# Changing a nanobody against a copper chaperone

The target is a copper chaperone from Burkholderiales: MNTEHTFQVPDLSCGHCVASVTKALAPLGAQVQADPTTKQVRVSAPESVGRDRLVQALQAAGYPPAEG

The starting nanobody, numbered sequentially along its chain, is: QVQLVESGGGLVQAGGSLRLSCAVSGRISSNDFMGWFRQAPGKEREFVATIDVSDGSTLYADSVKGRFTISRDTAKNMVFLQMNSLKIEDTALYYCAVIRVEEDSSGYWPTGYTYWGQGTQVTVSS

Nothing here was measured in a laboratory: all structures and outcomes are computed predictions.

Variant 1. L59D/I99D/Y113F puts aspartates into the nanobody's CDR2 and CDR3 loops and removes a hydroxyl from CDR3. The starting design, our first reference, cannot be placed reliably on the target, so the old residues have no known partners. Predicted affinity falls. The variant's position is just as uncertain, leaving no contacts to explain the drop.

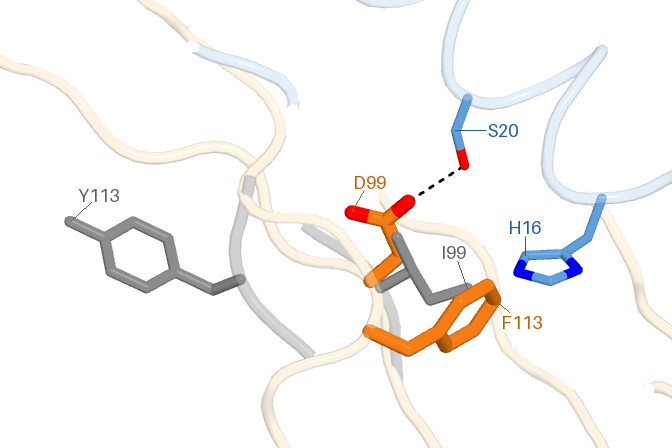
I99D and Y113F near target H16 and S20, with the old binder overlaid on the new pose; in all close-ups, old side chains are gray, new ones orange and target residues blue. Each close-up shows one of several predicted models, with close polar atoms joined by dashes; the text goes by what most predictions agree on, which may be fewer bonds.

Variant 2. V101P/T111V/G112A changes CDR3 residues whose contacts are likewise unknown. The modelled interaction gets weaker, and no dependable binding mode appears. Adding a proline and removing a glycine both restrict a backbone, which may suit this loop poorly.

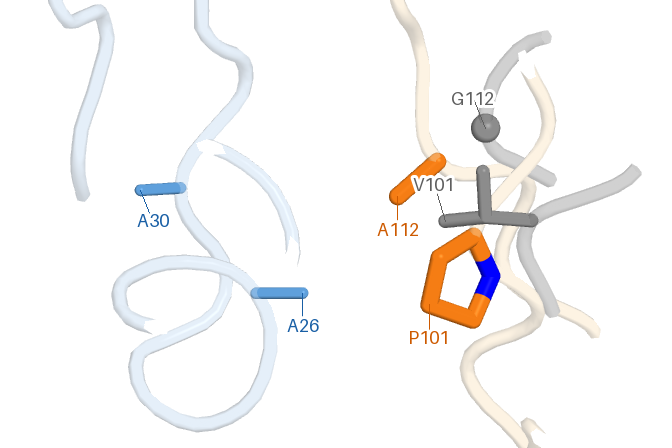
G112A and V101P with target A26 and A30, the old binder overlaid on the new pose.

Variant 3. I99Y alone replaces a branched aliphatic residue in CDR3, with no established partner, by an aromatic one. Predicted affinity falls again. Tyrosine is not favored over isoleucine here, but without a trustworthy complex we cannot see why.

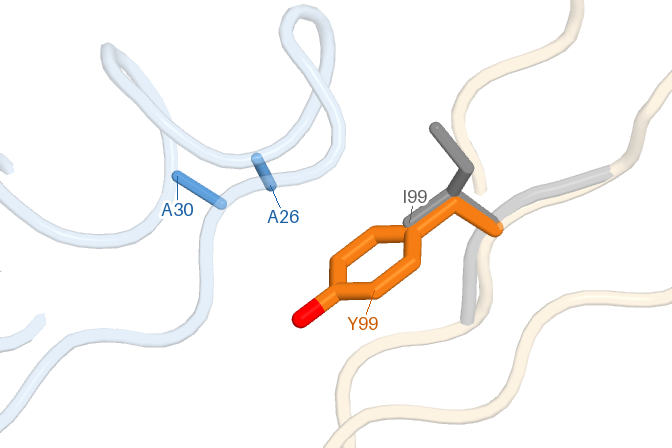
I99Y with target A26 and A30, the old binder overlaid on the new pose.

Variant 4. V101W/P110W/G112R puts large side chains at three CDR3 positions that have no assigned contacts. The result is a weaker modelled interaction, still without a settled orientation. This much added bulk does not help, and the starting design remains the reference.

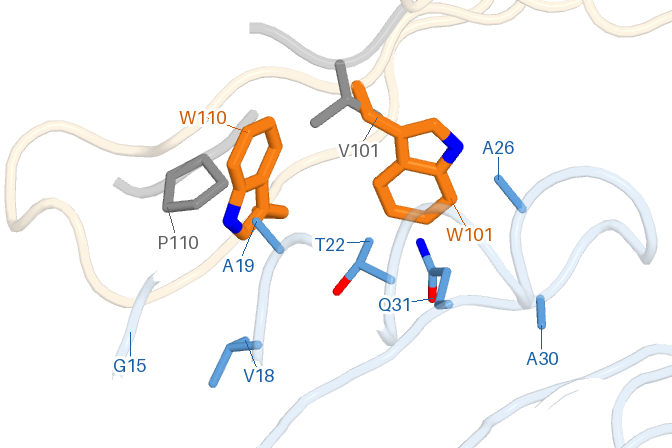
P110W and V101W with target residues including V18, A19 and T22, the old binder overlaid on the new pose.

Variant 5. P110L exchanges a CDR3 proline, whose partners are unknown, for leucine. Predicted affinity rises sharply, and the nanobody now takes a well-defined position. L110 rests against target V18, in a helix, and P36, in a loop, while its backbone hydrogen-bonds to that of target A34, in a strand. Leucine probably helps in two ways: its side chain suits this hydrophobic spot, and it restores the backbone NH that proline lacks. This variant becomes the reference.

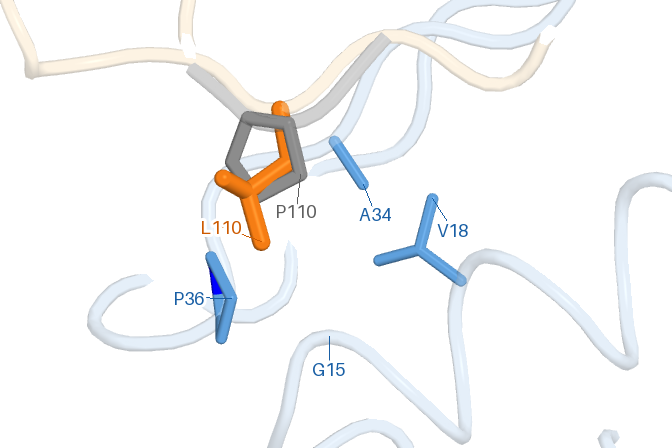
P110L with target G15, V18, A34 and P36.

Variant 6. W109L/L110A/G112P changes the CDR3 stretch running along the target strand. In the reference, W109 covers target Q33, A34, D35, Q40 and R42, L110 sits against V18 and P36, and G112 makes a backbone hydrogen bond with target V32. The modelled interaction gets much weaker. The nanobody shifts to another pose, where L109 has no lasting contact, A110 meets target A19 and T22, and P112 meets T22 and A26. Smaller side chains and a proline likely undo both the packing and the backbone pairing, though their separate effects are unknown.

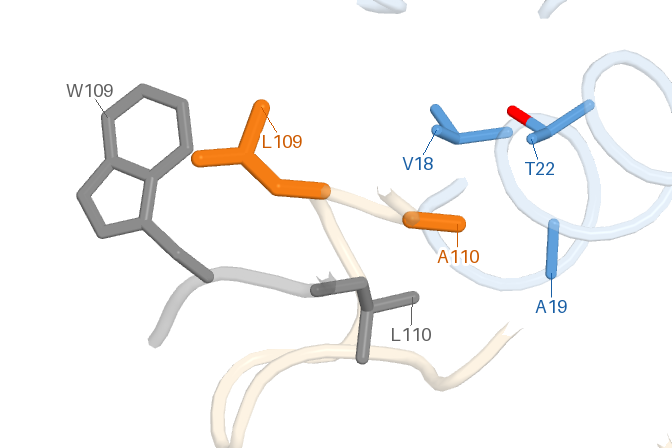
L110A and W109L with target V18, A19 and T22, the old binder overlaid on the new pose.

Variant 7. F33W/Y108K/T111V combines one CDR1 change with two in CDR3. F33 lies against H16, A19 and K23 of the target helix, while Y108 only grazes target A34 and D35, and T111 grazes Q31 to Q33. There is a large rise in predicted affinity. W33 keeps the helix contacts and adds S20, K108 forms a salt bridge with target D35, and V111 stays marginal. Target K23 also trades the nanobody's T50 for its framework F47 as a packing partner. The broader ring and the charge pair are both plausible contributors, but neither is tested alone. All three changes enter the reference.

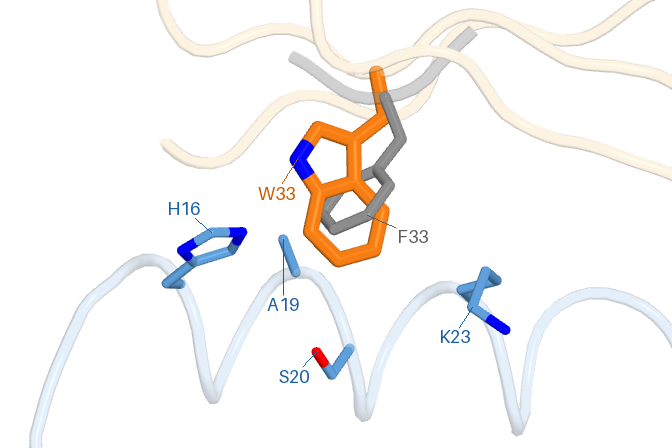
F33W with target H16, A19, S20 and K23.

Variant 8. N31D/L59M/Y113R changes one residue in each CDR. N31 has no persistent target contact, L59 brushes target K23, and Y113 brushes target T22. Predicted affinity holds about level. The new residues are as peripheral as the old, which may be why, and a new contact between framework F37 and target A26 brings no evident gain. The reference stays.

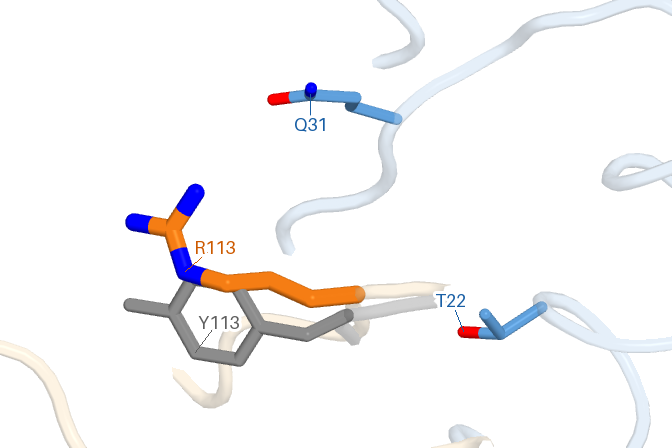
Y113R with target T22 and Q31.

Variant 9. G107S adds a small side chain to a CDR3 residue that does not regularly touch the target. The modelled interaction gets weaker. S107 finds no partner either, and although the nanobody's V111 settles more closely against target Q33, the contacts do not explain the loss. Glycine may allow a bend in the loop that serine adopts less easily.

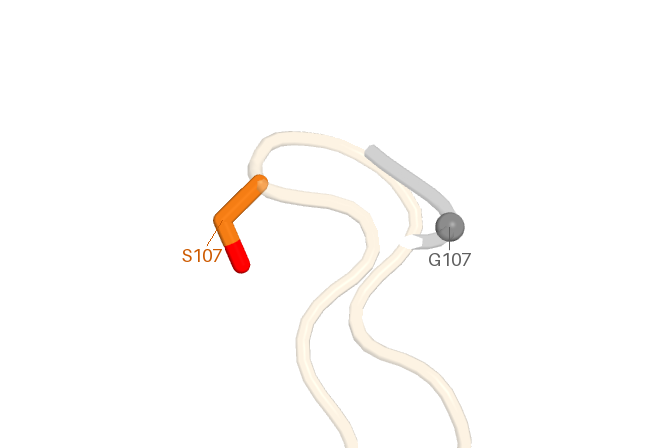
G107S, with the old binder overlaid on the new pose and no target residue near enough to draw.

Variant 10. N31D/D52E/Y113R repeats two changes from variant 8 alongside a different one in CDR2. N31 is off the interface, while D52 and Y113 lightly touch target H16 and T22, respectively. This time predicted affinity rises. E52 hydrogen-bonds to H16, D31 remains without a partner, R113 skims target T22 and Q31, and framework F37 again meets target A26. Since the shared changes gave no gain in variant 8, the likeliest cause is glutamate's extra methylene carrying the carboxylate within reach of the histidine. This becomes the reference, with all three changes kept.

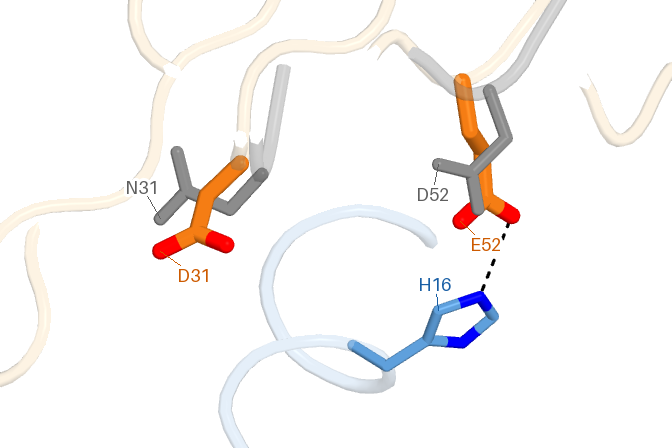
D52E and N31D with target H16.

Variant 11. G107S is tried on the new reference, where G107 still has no stable target contact. Predicted affinity falls steeply. Serine again gains no partner, and the neighboring K108 loses its packing against target D35. Taken with variant 9, this suggests that the glycine shapes CDR3 so that nearby residues can engage the target.

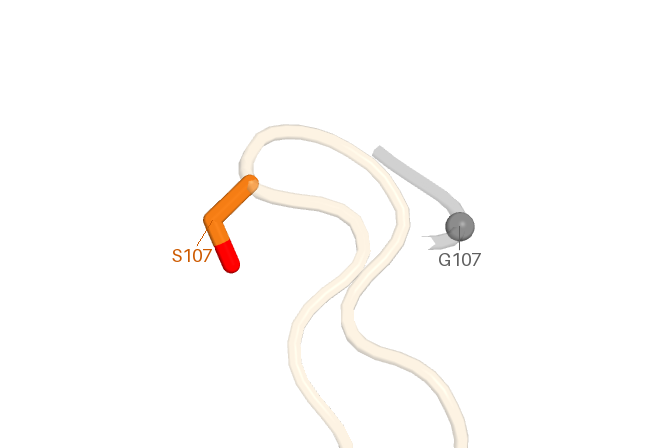
G107S, with the old binder overlaid on the new pose and no target residue within drawing range.

Variant 12. R113N shortens a CDR3 side chain that has only glancing contact with target T22 and Q31. The modelled interaction becomes far weaker, and the nanobody can no longer be placed with confidence. Such light contacts do not account for so large an effect. Arginine and tyrosine have both supported the pose, so a large side chain here may help hold the loop in shape.

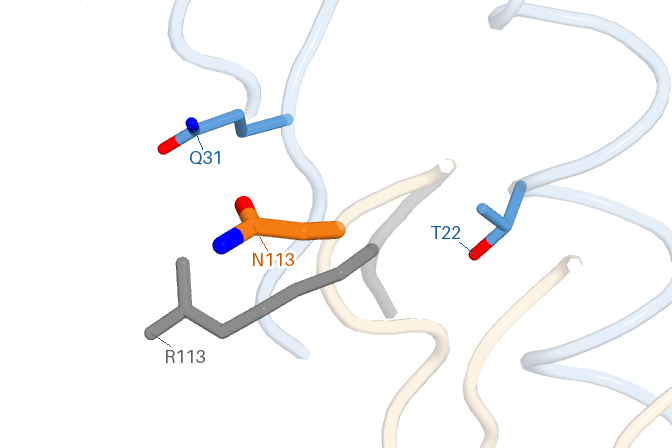
R113N with target T22 and Q31, the variant overlaid on the earlier design's pose.

Variant 13. T50N/V101I/V111P alters CDR2 and CDR3. T50 is at the fringe of target K23, V101 nestles against target V18 and A19, and V111 lightly touches target V32 and Q33. A large fall in predicted affinity follows, with no reliable pose left. Proline might distort the backbone between L110 and G112, which both hydrogen-bond to the target strand, or isoleucine might crowd the helix. The three changes cannot be separated.

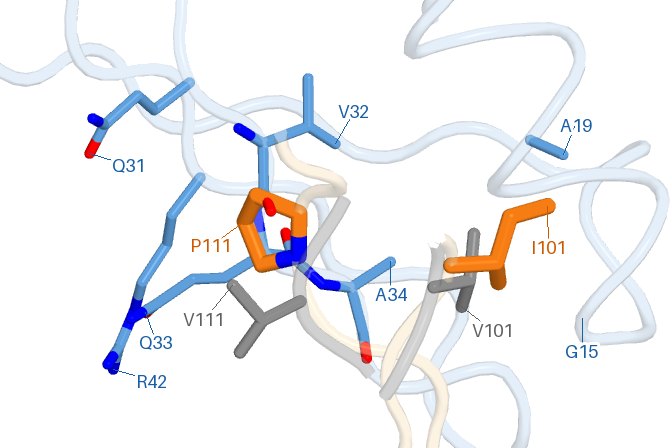
V101I and V111P with target residues including A19, V32 and Q33, the variant overlaid on the earlier design's pose.

Variant 14. R113Y restores the original tyrosine where arginine skims target T22 and Q31. The modelled interaction is essentially unchanged. Tyrosine makes the same faint contacts, while framework F37 loses its packing against target A26. Alongside variant 12, this suggests that size matters more than positive charge at this position. The reference keeps R113.

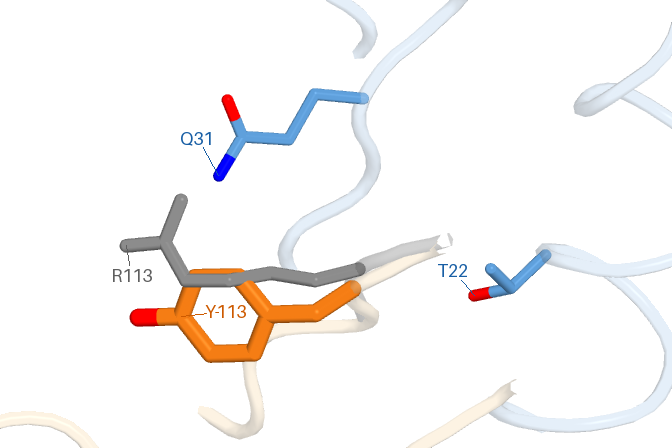
R113Y with target T22 and Q31.

Variant 15. L59M alone changes the CDR2 leucine that brushes target K23. Predicted affinity stays about the same. Methionine touches K23 just as lightly, so this edge position seems to accept either hydrophobic residue, consistent with variant 8. L59 is retained.

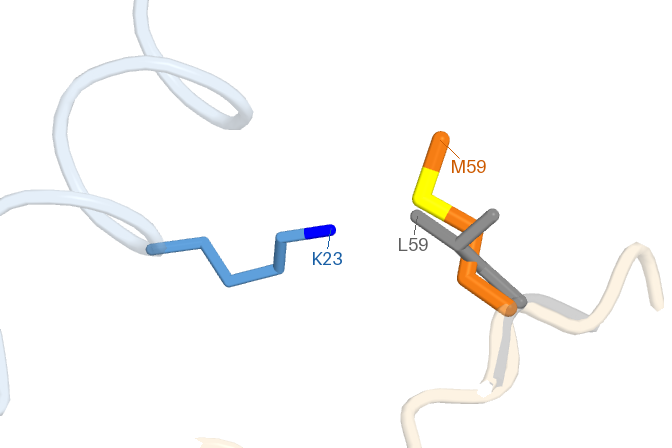
L59M with target K23.

Variant 16. E52H/W109N/V111N replaces the glutamate bonded to target H16, the tryptophan spread over target Q33 to D35, Q40 and R42, and the valine grazing target V32 and Q33. The modelled interaction weakens greatly. H52 only brushes H16, N109 retains just Q33, and the nanobody's W33 loses target A19, S20 and K23. A new hydrogen bond from N111 to target Q33 does not compensate. As in variant 6, losing the broad ring at 109 is a likely cost, though it comes with other changes.

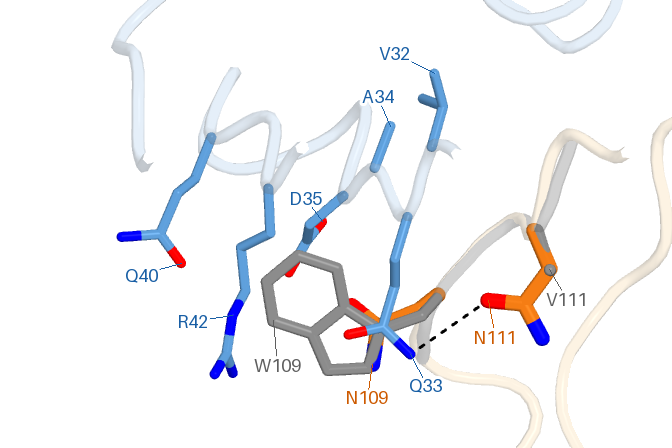
W109N and V111N with target V32, Q33, A34, D35, Q40 and R42.

Variant 17. T50K/L59P/G112T changes two CDR2 residues at the edge of target K23, plus the CDR3 glycine whose backbone bonds to target V32. Predicted affinity falls a long way, and the placement becomes uncertain. Lysine could repel K23, proline could disturb the backbone at the end of CDR2, and threonine could obstruct the pairing with V32. Any of these might be responsible.

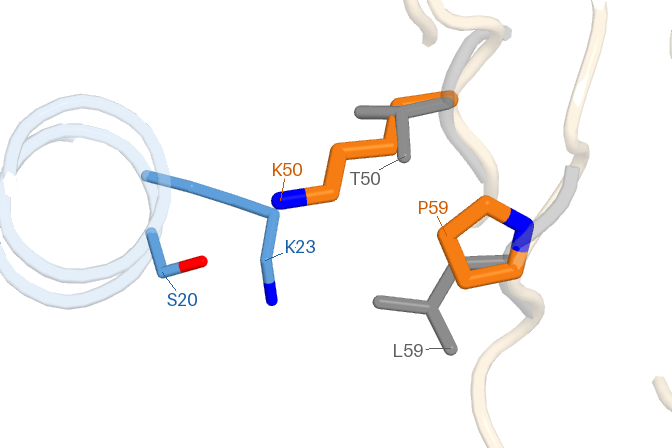
T50K and L59P with target S20 and K23, the variant overlaid on the earlier design's pose.

The best design overall is variant 10, which carries N31D/F33W/D52E/Y108K/P110L/T111V/Y113R. It has a confidently modelled interface and far higher predicted affinity than the start. Its sequence is: QVQLVESGGGLVQAGGSLRLSCAVSGRISSDDWMGWFRQAPGKEREFVATIEVSDGSTLYADSVKGRFTISRDTAKNMVFLQMNSLKIEDTALYYCAVIRVEEDSSGKWLVGRTYWGQGTQVTVSS

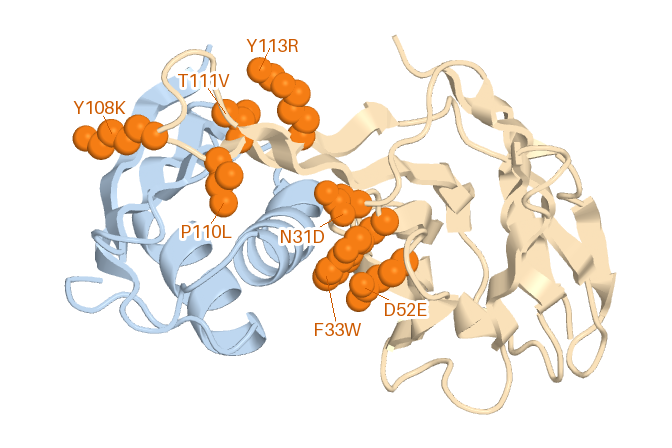
The final complex, with the target pale blue, the nanobody pale orange and the side chains that differ from the start as orange spheres.

The predictions favor a binder that covers both the target's helix and the strand beside it. Along the strand, they favor leucine at nanobody position 110, against target V18 and P36, and a backbone at 110 and 112 that can hydrogen-bond to target A34 and V32. Tryptophan at 109 covers the surface from target Q33 to D35, along with Q40 and R42. Lysine at 108 complements target D35, although the final model shows packing there without the earlier salt bridge.

On the helix, the favored design has a broad aromatic residue at 33, over target H16, A19, S20 and K23, and a glutamate at 52 that reaches H16. Aliphatic I99 and V101 cover target V18, A19, T22 and K23 between them. The nanobody's F37, R45, F47, T114 and W116 extend the contact across target K23, A26 and P27, and framework E44 pairs with target R53. Of these support residues, none is tested by a change.

The predictions also favor glycine at 107 and a large side chain at 113, even though these positions have little or no contact with the target. Modest changes at 31 and 59 appear tolerated. On evidence mostly from combined changes, the things to avoid are proline at 110 to 112, smaller residues at 109 and 110, and replacement of G112.